A surface that mixes small hydrophobic side chains with acidic ones poses a chemical problem: a binder must cover the nonpolar patches without stranding carboxylates away from water or hydrogen-bond partners. The target here, a response regulatory domain-containing protein, presented such a surface to a nanobody. All structures and effects on binding came from computation, and none was checked by experiment.

Target sequence: MSDLLSGMRILVLEDEVLIAMDVEQLCRDNGAADVVVARNLAEIDTDRAAMEFQAAIVDVMLDGTSTLDFARHIHERNVPFVFASGYTDLDEIFAAFPDIAVIGKPYSGSDLVEAGAAAAGRRPA

Starting nanobody: QLQLVESGGGLVQAGGSMRLSCAASRNIDYYVMGWHRQAPGKQRELVAKIFLSNALYADSVKGRFTISRDNTKNTVYLQMNSLKVEDTAVYYCAAYVIGSGDSYWGQGTQVTVSS

Here is the predicted structure of the unmutated complex.
């Protein structure tokens, strides 16, 4: 396991309990200081996301609701994030976020951690 | 700075195939790599993007175009099959710094699809 996420507070938007637990454990195994899981958009707002977290892992669909508007707002505030998606044909996020990585489910743990770390600026200087 | 150089464009008949290449001056692992295109009189549009093993495509090219990369050569490819006249455009390679809004662009390569 790496420490690519060392010291980071990570936000995870994921409504599937087992997936959220797996992502949380993956982040902690790679050094995350804290992981906060939100299962729906009512549990988190963009101001809190911008103030508290060094990176977010954002499921494209959360409890039947698109996260596109939430993602747009945190993107405008320079909150680092990546999309995680079980849906490979996502025209809306494709064009709206050319600079944001989309990691497909079932995802490689290394791909997700590397994407999250890269989003937070954690790469060789 | 990251430098990107496209190659492989040209004239091709409708229904044909063409492969574009984008050579990067350094390691591309930490960028979202993309191909954009701009047809005459139209806005530039994202056609395909890839990060690590994860590739996504515009609806208009899905099933016909394939983006790939060879990290040992710092090169990104766009394989274009079943080409249509409406695919005629200048194709640009782009590298995005994740989360920062910074990007690097190549000079573009012309693809012309004749009927």
């Amino acid at each position: 396991m790496s420490d690519l996420l060392s010291g980071m507070r990570i936000l995870v938007l994921e409504d599937e309990v087992l997936i959220a637990m797996d992502v949380e454990q993956l982040c902690r195994d790679n050094g995350a200081a804290d992981v906060v899981v939100a299962r729906n958009l009512a549990e988190i707002d963009t101001d809190r996301a911008a103030m508290e977290f060094q990176a977010a892992i954002v499921d494209v669909m959360l409890d039947g609701t698109s996260t596109l508007d939430f993602a747009r707002h945190i993107h405008e505030r320079n909150v680092p994030f990546v999309f995680a998606s079980g849906y490979t044909d996502l025209d809306e996020i494709f064009a709206a976020f050319p600079d944001i990585a989309v990691i497909g489910k079932p995802y490689s743990g290394s791909d997700l951690v590397e994407a999250g770390a890269a989003a937070a600026g954690r790469r060789p200087a | 700075q990251l430098q990107l150089v496209e190659s492989g464009g040209g004239l091709v008949q409708a229904g044909g195939s063409m492969r574009l290449s984008c050579a990067a001056s350094r390691n591309i692992d930490y960028y979202v790599m993309g191909w954009h295109r701009q047809a005459p009189g139209k806005q530039r549009e994202l056609v395909a993007k890839i990060f690590l093993s994860n590739a996504l495509y515009a609806d208009s090219v899905k099933g016909r175009f394939t983006i790939s990369r060879d990290n040992t050569k710092n090169t990104v490819y766009l394989q274009m099959n079943s080409l249509k006249v409406e695919d005629t455009a200048v194709y640009y390679c782009a590298a995005y710094v994740i989360g920062s809004g910074d990007s690097y662009w190549g000079q573009g390569t012309q693809v012309t699809v004749s009927s």

Residues are numbered sequentially along each chain, not by an antibody scheme. In the starting model, the binder's CDR2 laid F51 against target alanines and hydrogen-bonded to target D111 through S53 and N54. Binder V32, K49 and Y96 met the target loop from F97 to A101, while binder L46 and L56 rested on target F94.

The first mutant, Y57→D, was predicted to enhance binding. This CDR2 position only grazed target F94, whether as tyrosine or aspartate, so the contacts did not explain the gain. The mutation was carried forward.

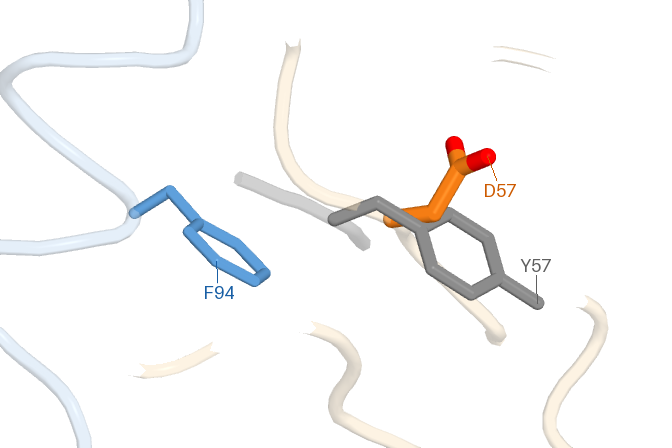
Y57→D near target F94, with the old side chain in gray, the new one in orange and target residues in blue. Only one of the repeated predictions is pictured each time, with dashes for its possible hydrogen bonds; the description keeps to bonds found in a majority of the models.

Modeling placed G99→I far below the best design so far. The CDR3 glycine had no stable contact, whereas isoleucine reached target A120 and G121, and binder D59 drew away from target D89 and D91. The loop may have needed glycine's flexibility more than extra packing.

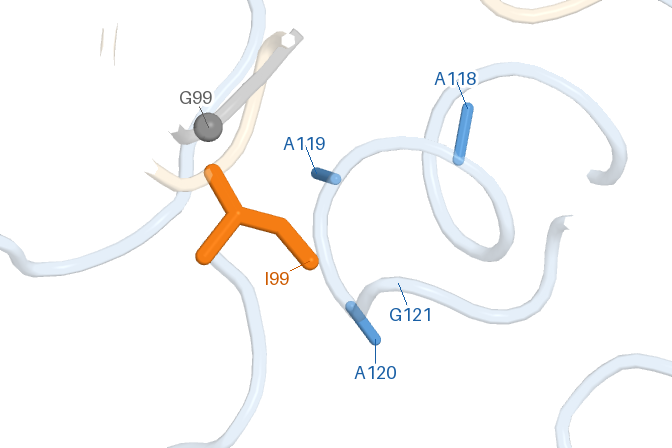
G99→I beside target A118, A119, A120 and G121.

With Y96→W, the nanobody was likely a far poorer binder than the best design so far. Both rings at this CDR3 position lay against target P98 and D99. The larger indole found no new partner, and the contacts left the loss unexplained.

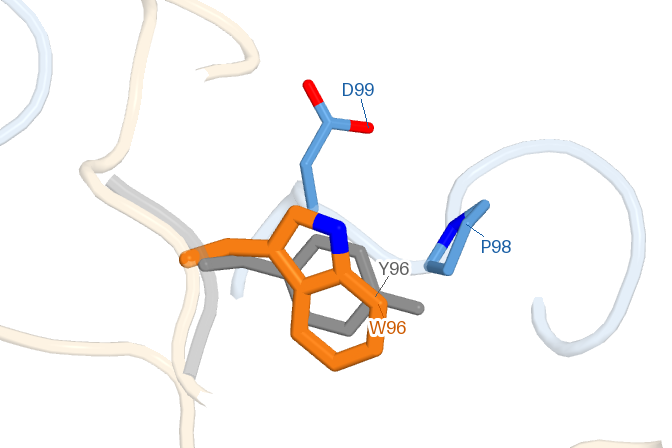
Y96→W with target P98 and D99.

For the F51→I mutant, predicted affinity fell sharply. The CDR2 phenylalanine had covered target A101 and A115, but with isoleucine the complex could not be modeled reliably. Alanines offer only methyl groups, and a broad ring probably spanned them better than a short, branched chain.

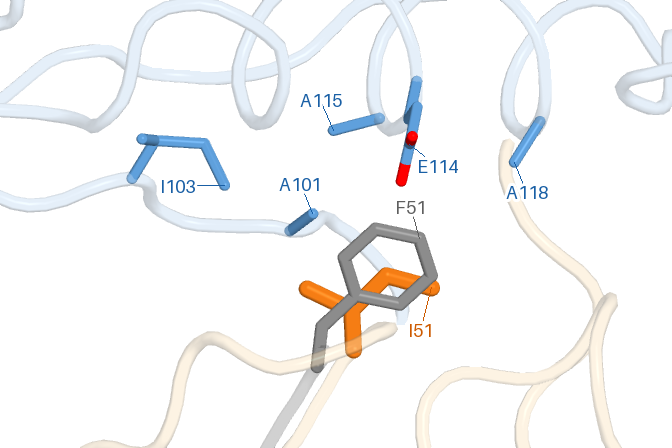
F51→I among target A101, I103, A115 and A118.

The prediction for Y96→R was much weaker binding. Arginine still lay along target P98 and D99, and binder D59 no longer sat near the like charge of target D89. Although these changes might look electrostatically helpful, a flexible cation may have been a poor substitute for a ring against proline.

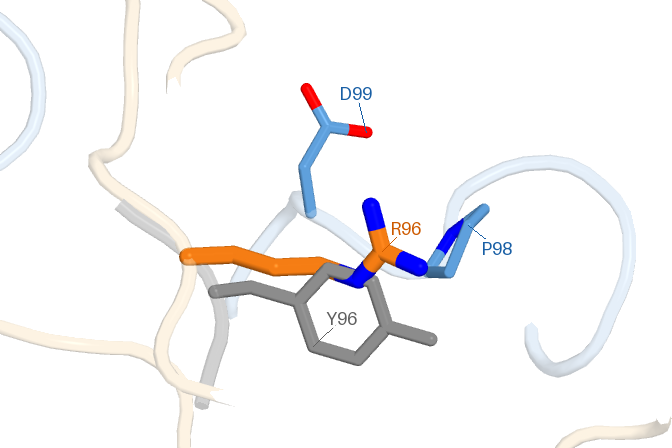
Y96→R next to target P98 and D99.

The calculations ranked S53→Y below the best design so far. Serine in CDR2 had hydrogen-bonded to target D111, while tyrosine made no lasting contact. Both carry a hydroxyl, but tyrosine presumably held it too far out to meet the carboxylate.

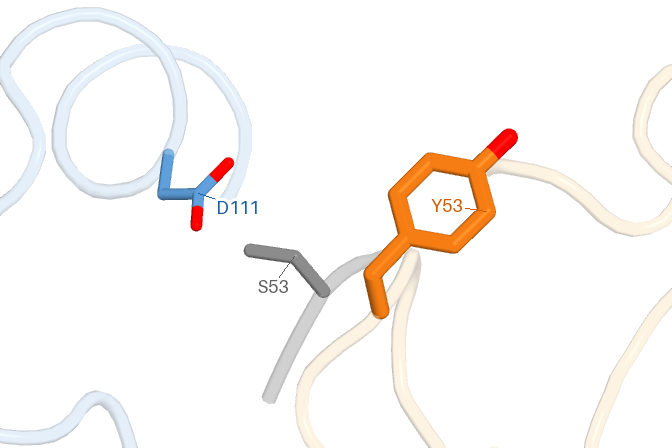
S53→Y and target D111.

V32→E likely made a poorer binder. The CDR1 residue still touched target A101, and binder L56 gained target G104, but binder L46 lost target P98, binder L52 lost target D111, and binder K49 lost its bond to the target F97 backbone. A carboxylate near the loop bearing target D99 may have unsettled the fit.

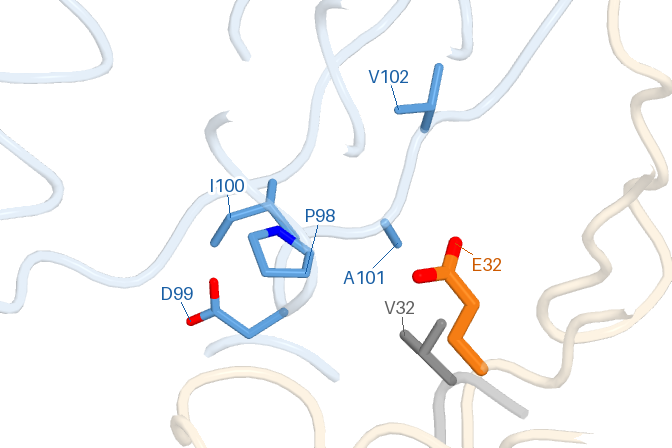
V32→E along target residues P98 to V102.

Computed affinity dropped steeply for F51→L. Leucine kept the contacts with target A101 and A115, yet binder V32 and L52 parted from target A101 and D111, respectively, and binder N54 lost its bond to the target G104 backbone. Hydrophobicity alone seemed insufficient, and the ring's shape may have helped seat its neighbors.

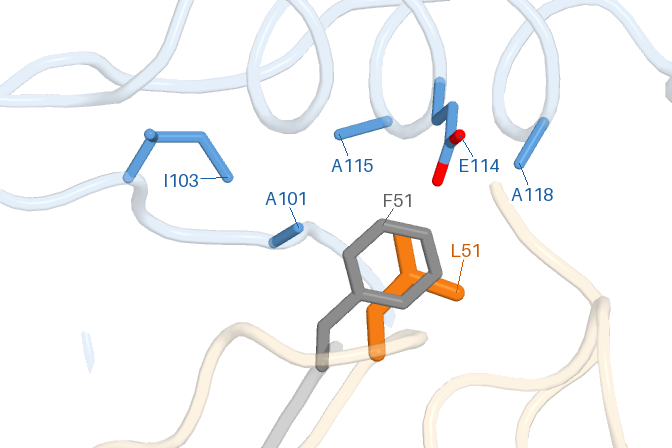
F51→L among target A101, I103, A115 and A118.

G99→F was predicted to reduce binding severely. Unlike glycine, the ring reached target P80 and A119. Elsewhere, binder N54 picked up target V102, but it and binder L52 both let go of target D111. As with isoleucine here, added bulk apparently bought local contact at the expense of the wider fit.

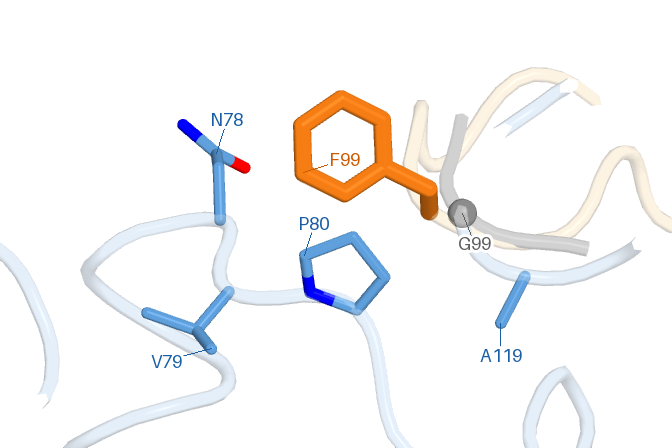
G99→F near target N78, V79, P80 and A119.

Modeling put the double mutant Y30→K/Y31→G far beneath the best design so far. In CDR1, Y30 had leaned on target E114, R123 and P124, while Y31 only brushed target R123. The mutant had no trustworthy binding orientation. Losing the Y30 ring was a plausible cause, but the two mutations could not be separated.

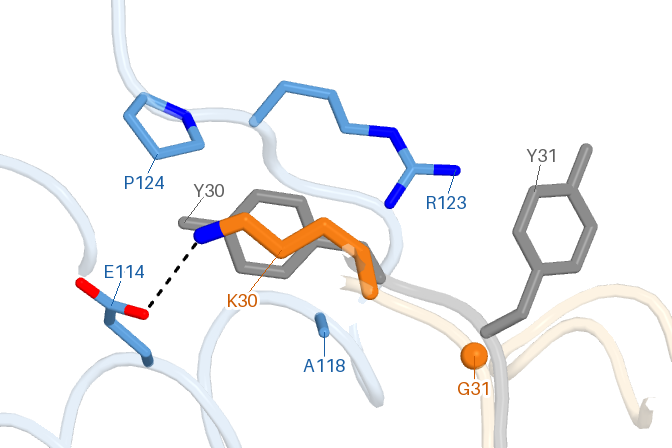
Y30→K/Y31→G with target E114, A118, R123 and P124.

A nanobody carrying K49→R/Y96→F was expected to be a much poorer binder. K49 in CDR2 had touched target F94 and donated hydrogen bonds to the backbone of target F97 and I100, and binder Y96 had covered target P98 and D99. Though both swaps were conservative, no dependable complex emerged, and neither could be blamed alone.

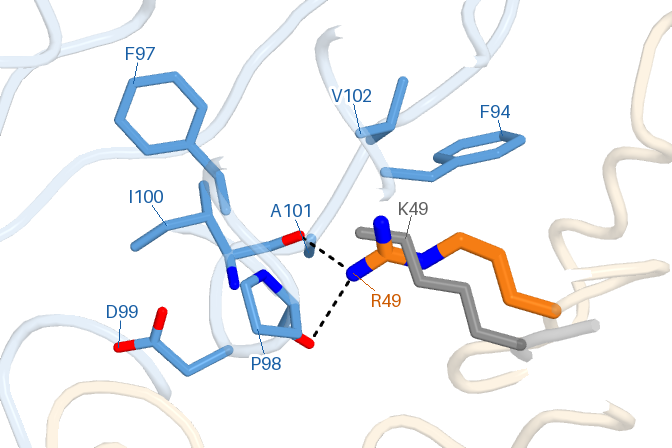
K49→R beside target F94, F97 and I100.

For F51→V, modeled affinity fell a long way. As with isoleucine, the binder could not be placed with confidence. Valine was probably too short to bridge target A101 and A115, which strengthened the inference that aliphatic chains could not stand in for this ring.

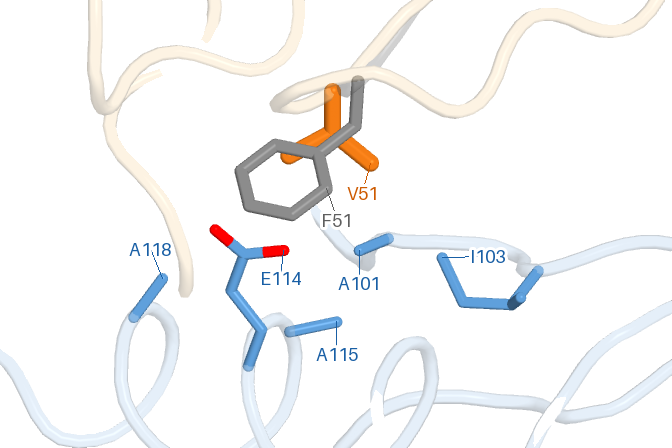
F51→V among target A101, I103, A115 and A118.

The prediction for V32→I was stronger binding. In the best design so far, valine touched only target A101, whereas isoleucine also reached target D99 and I100. One extra carbon seemed to fill spare room along the loop without introducing charge. The mutation was kept alongside Y57→D.

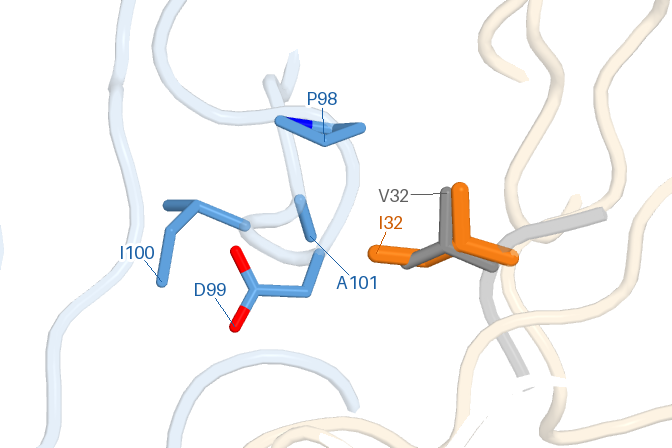
V32→I along target P98, D99, I100 and A101.

The calculations set I32→W far below this new best design. Isoleucine's fit against target D99, I100 and A101 gave way to a complex too uncertain to interpret. The space that accepted one more carbon was probably too small for an indole.

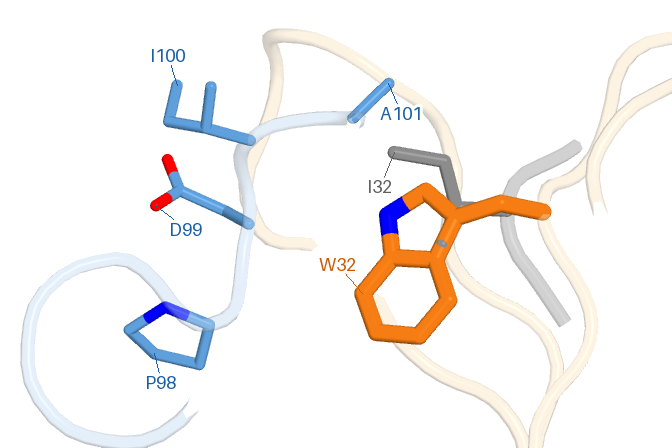
I32→W beside target residues P98 to A101.

Y30→F/S53→G likely gave a poorer binder than the best design so far. There, binder Y30 hydrogen-bonded to target E114 and lay against target R123 and P124, but phenylalanine kept only P124. Glycine gave up serine's bond to target D111 and scarcely reached it. Each mutation removed a hydroxyl that served a carboxylate, so either could have contributed.

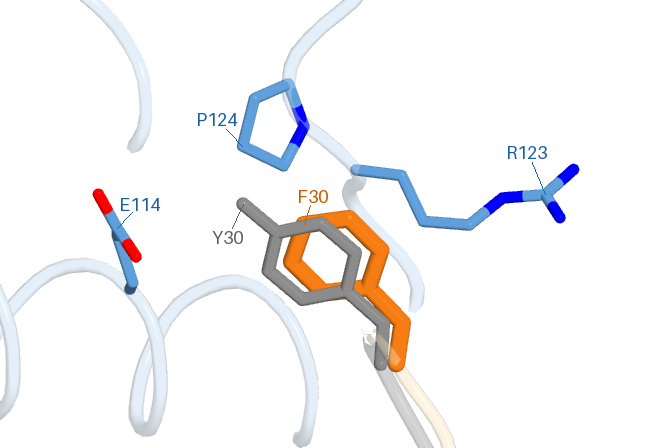
Y30→F with target E114, R123 and P124.

For the L56→Y/I98→L mutant, predicted affinity rose. In CDR2, tyrosine retained target L90 and F94 but not V102, and in CDR3, leucine retained target A118 but not A119. Binder L52 gained target A115, and the backbone of binder S100 bonded to target D99. Meanwhile, binder K49 lost its bonds to the target backbone and binder A58 left target F94. The gain may have reflected a resettling of the interface and could not be assigned to either mutation. Both were carried forward.

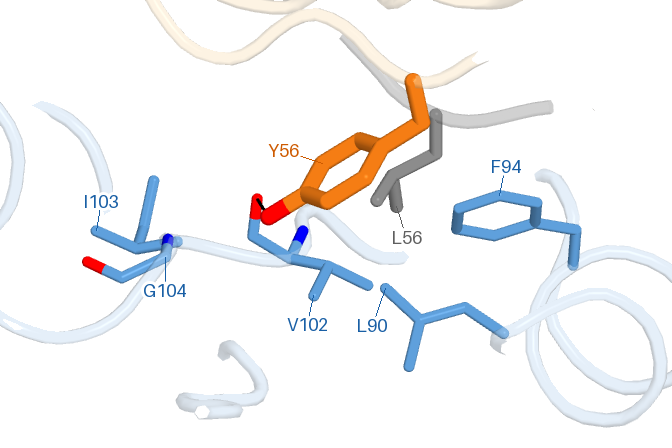
L56→Y near target L90, F94 and V102.

Y30→F/L52→I was predicted to weaken binding greatly. Phenylalanine lost the bond to target E114 and the contacts with target A118 and R123, keeping P124. Isoleucine in CDR2 held target D111 but not E114 or A115. The backbones of binder S53 and S100 also lost their bonds to target D111 and D99, respectively. Restored K49 hydrogen bonds and renewed contact between binder Y96 and target D99 did not compensate. Weaker engagement of the helix around target E114 was a plausible explanation, though neither mutation was tested alone.

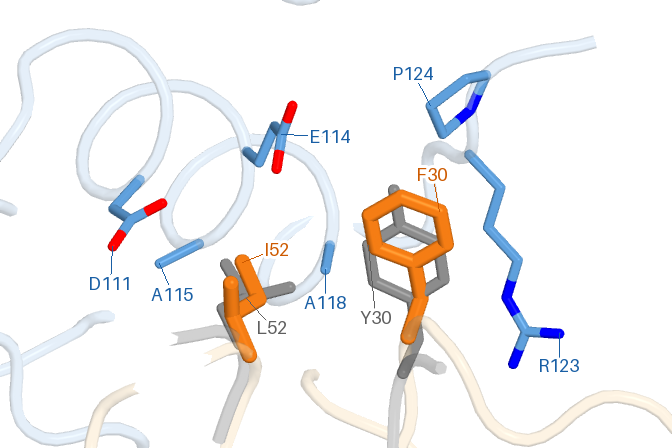
Y30→F/L52→I with target D111, E114, A115, R123 and P124.

The best design overall was V32→I/L56→Y/Y57→D/I98→L. It was predicted to bind far better than the starting nanobody, and its interface was modeled with confidence.

Final nanobody: QLQLVESGGGLVQAGGSMRLSCAASRNIDYYIMGWHRQAPGKQRELVAKIFLSNAYDADSVKGRFTISRDNTKNTVYLQMNSLKVEDTAVYYCAAYVLGSGDSYWGQGTQVTVSS

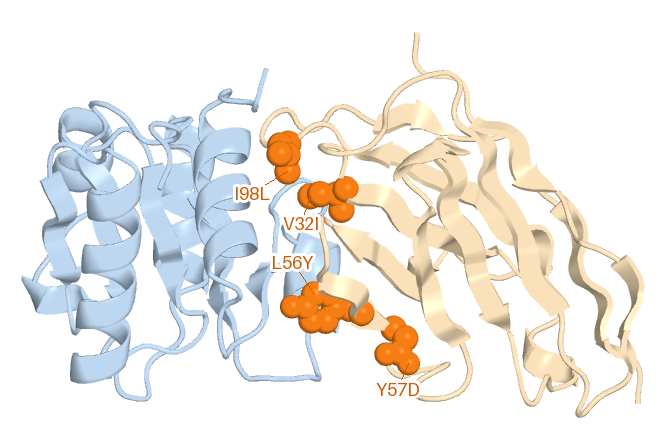
The whole final complex, with the target in pale blue, the binder in pale orange and the side chains that differ from the start as orange spheres.

Taken together, the predictions favored closely sized hydrophobic side chains over the target's nonpolar patches. Binder position 51 preferred phenylalanine against target A101 and A115, with leucine, isoleucine and valine all far behind. Position 32 did best with isoleucine along target D99 to A101, and position 96 with tyrosine, rather than tryptophan or arginine, against target P98. Binder Y56, on target L90 and F94, and binder L98, on target A118, were favored as a pair. Aspartate was preferred to tyrosine at binder position 57 for reasons the contacts did not reveal.

Around that core, the favored design offered hydrogen-bond donors to the target's acids: binder S53 and N54 to D111, binder Y30 to E114, and the CDR3 backbone to D99. Binder L52 lay along the helix bearing target D111 and E114. The case for keeping Y30 and L52 rested on double mutants, and N54 was never varied. The predictions argued against bulky replacements for binder G99, an acid or a large ring at position 32, loss of the ring at position 51, and mutations that took hydroxyl partners away from the target's carboxylates.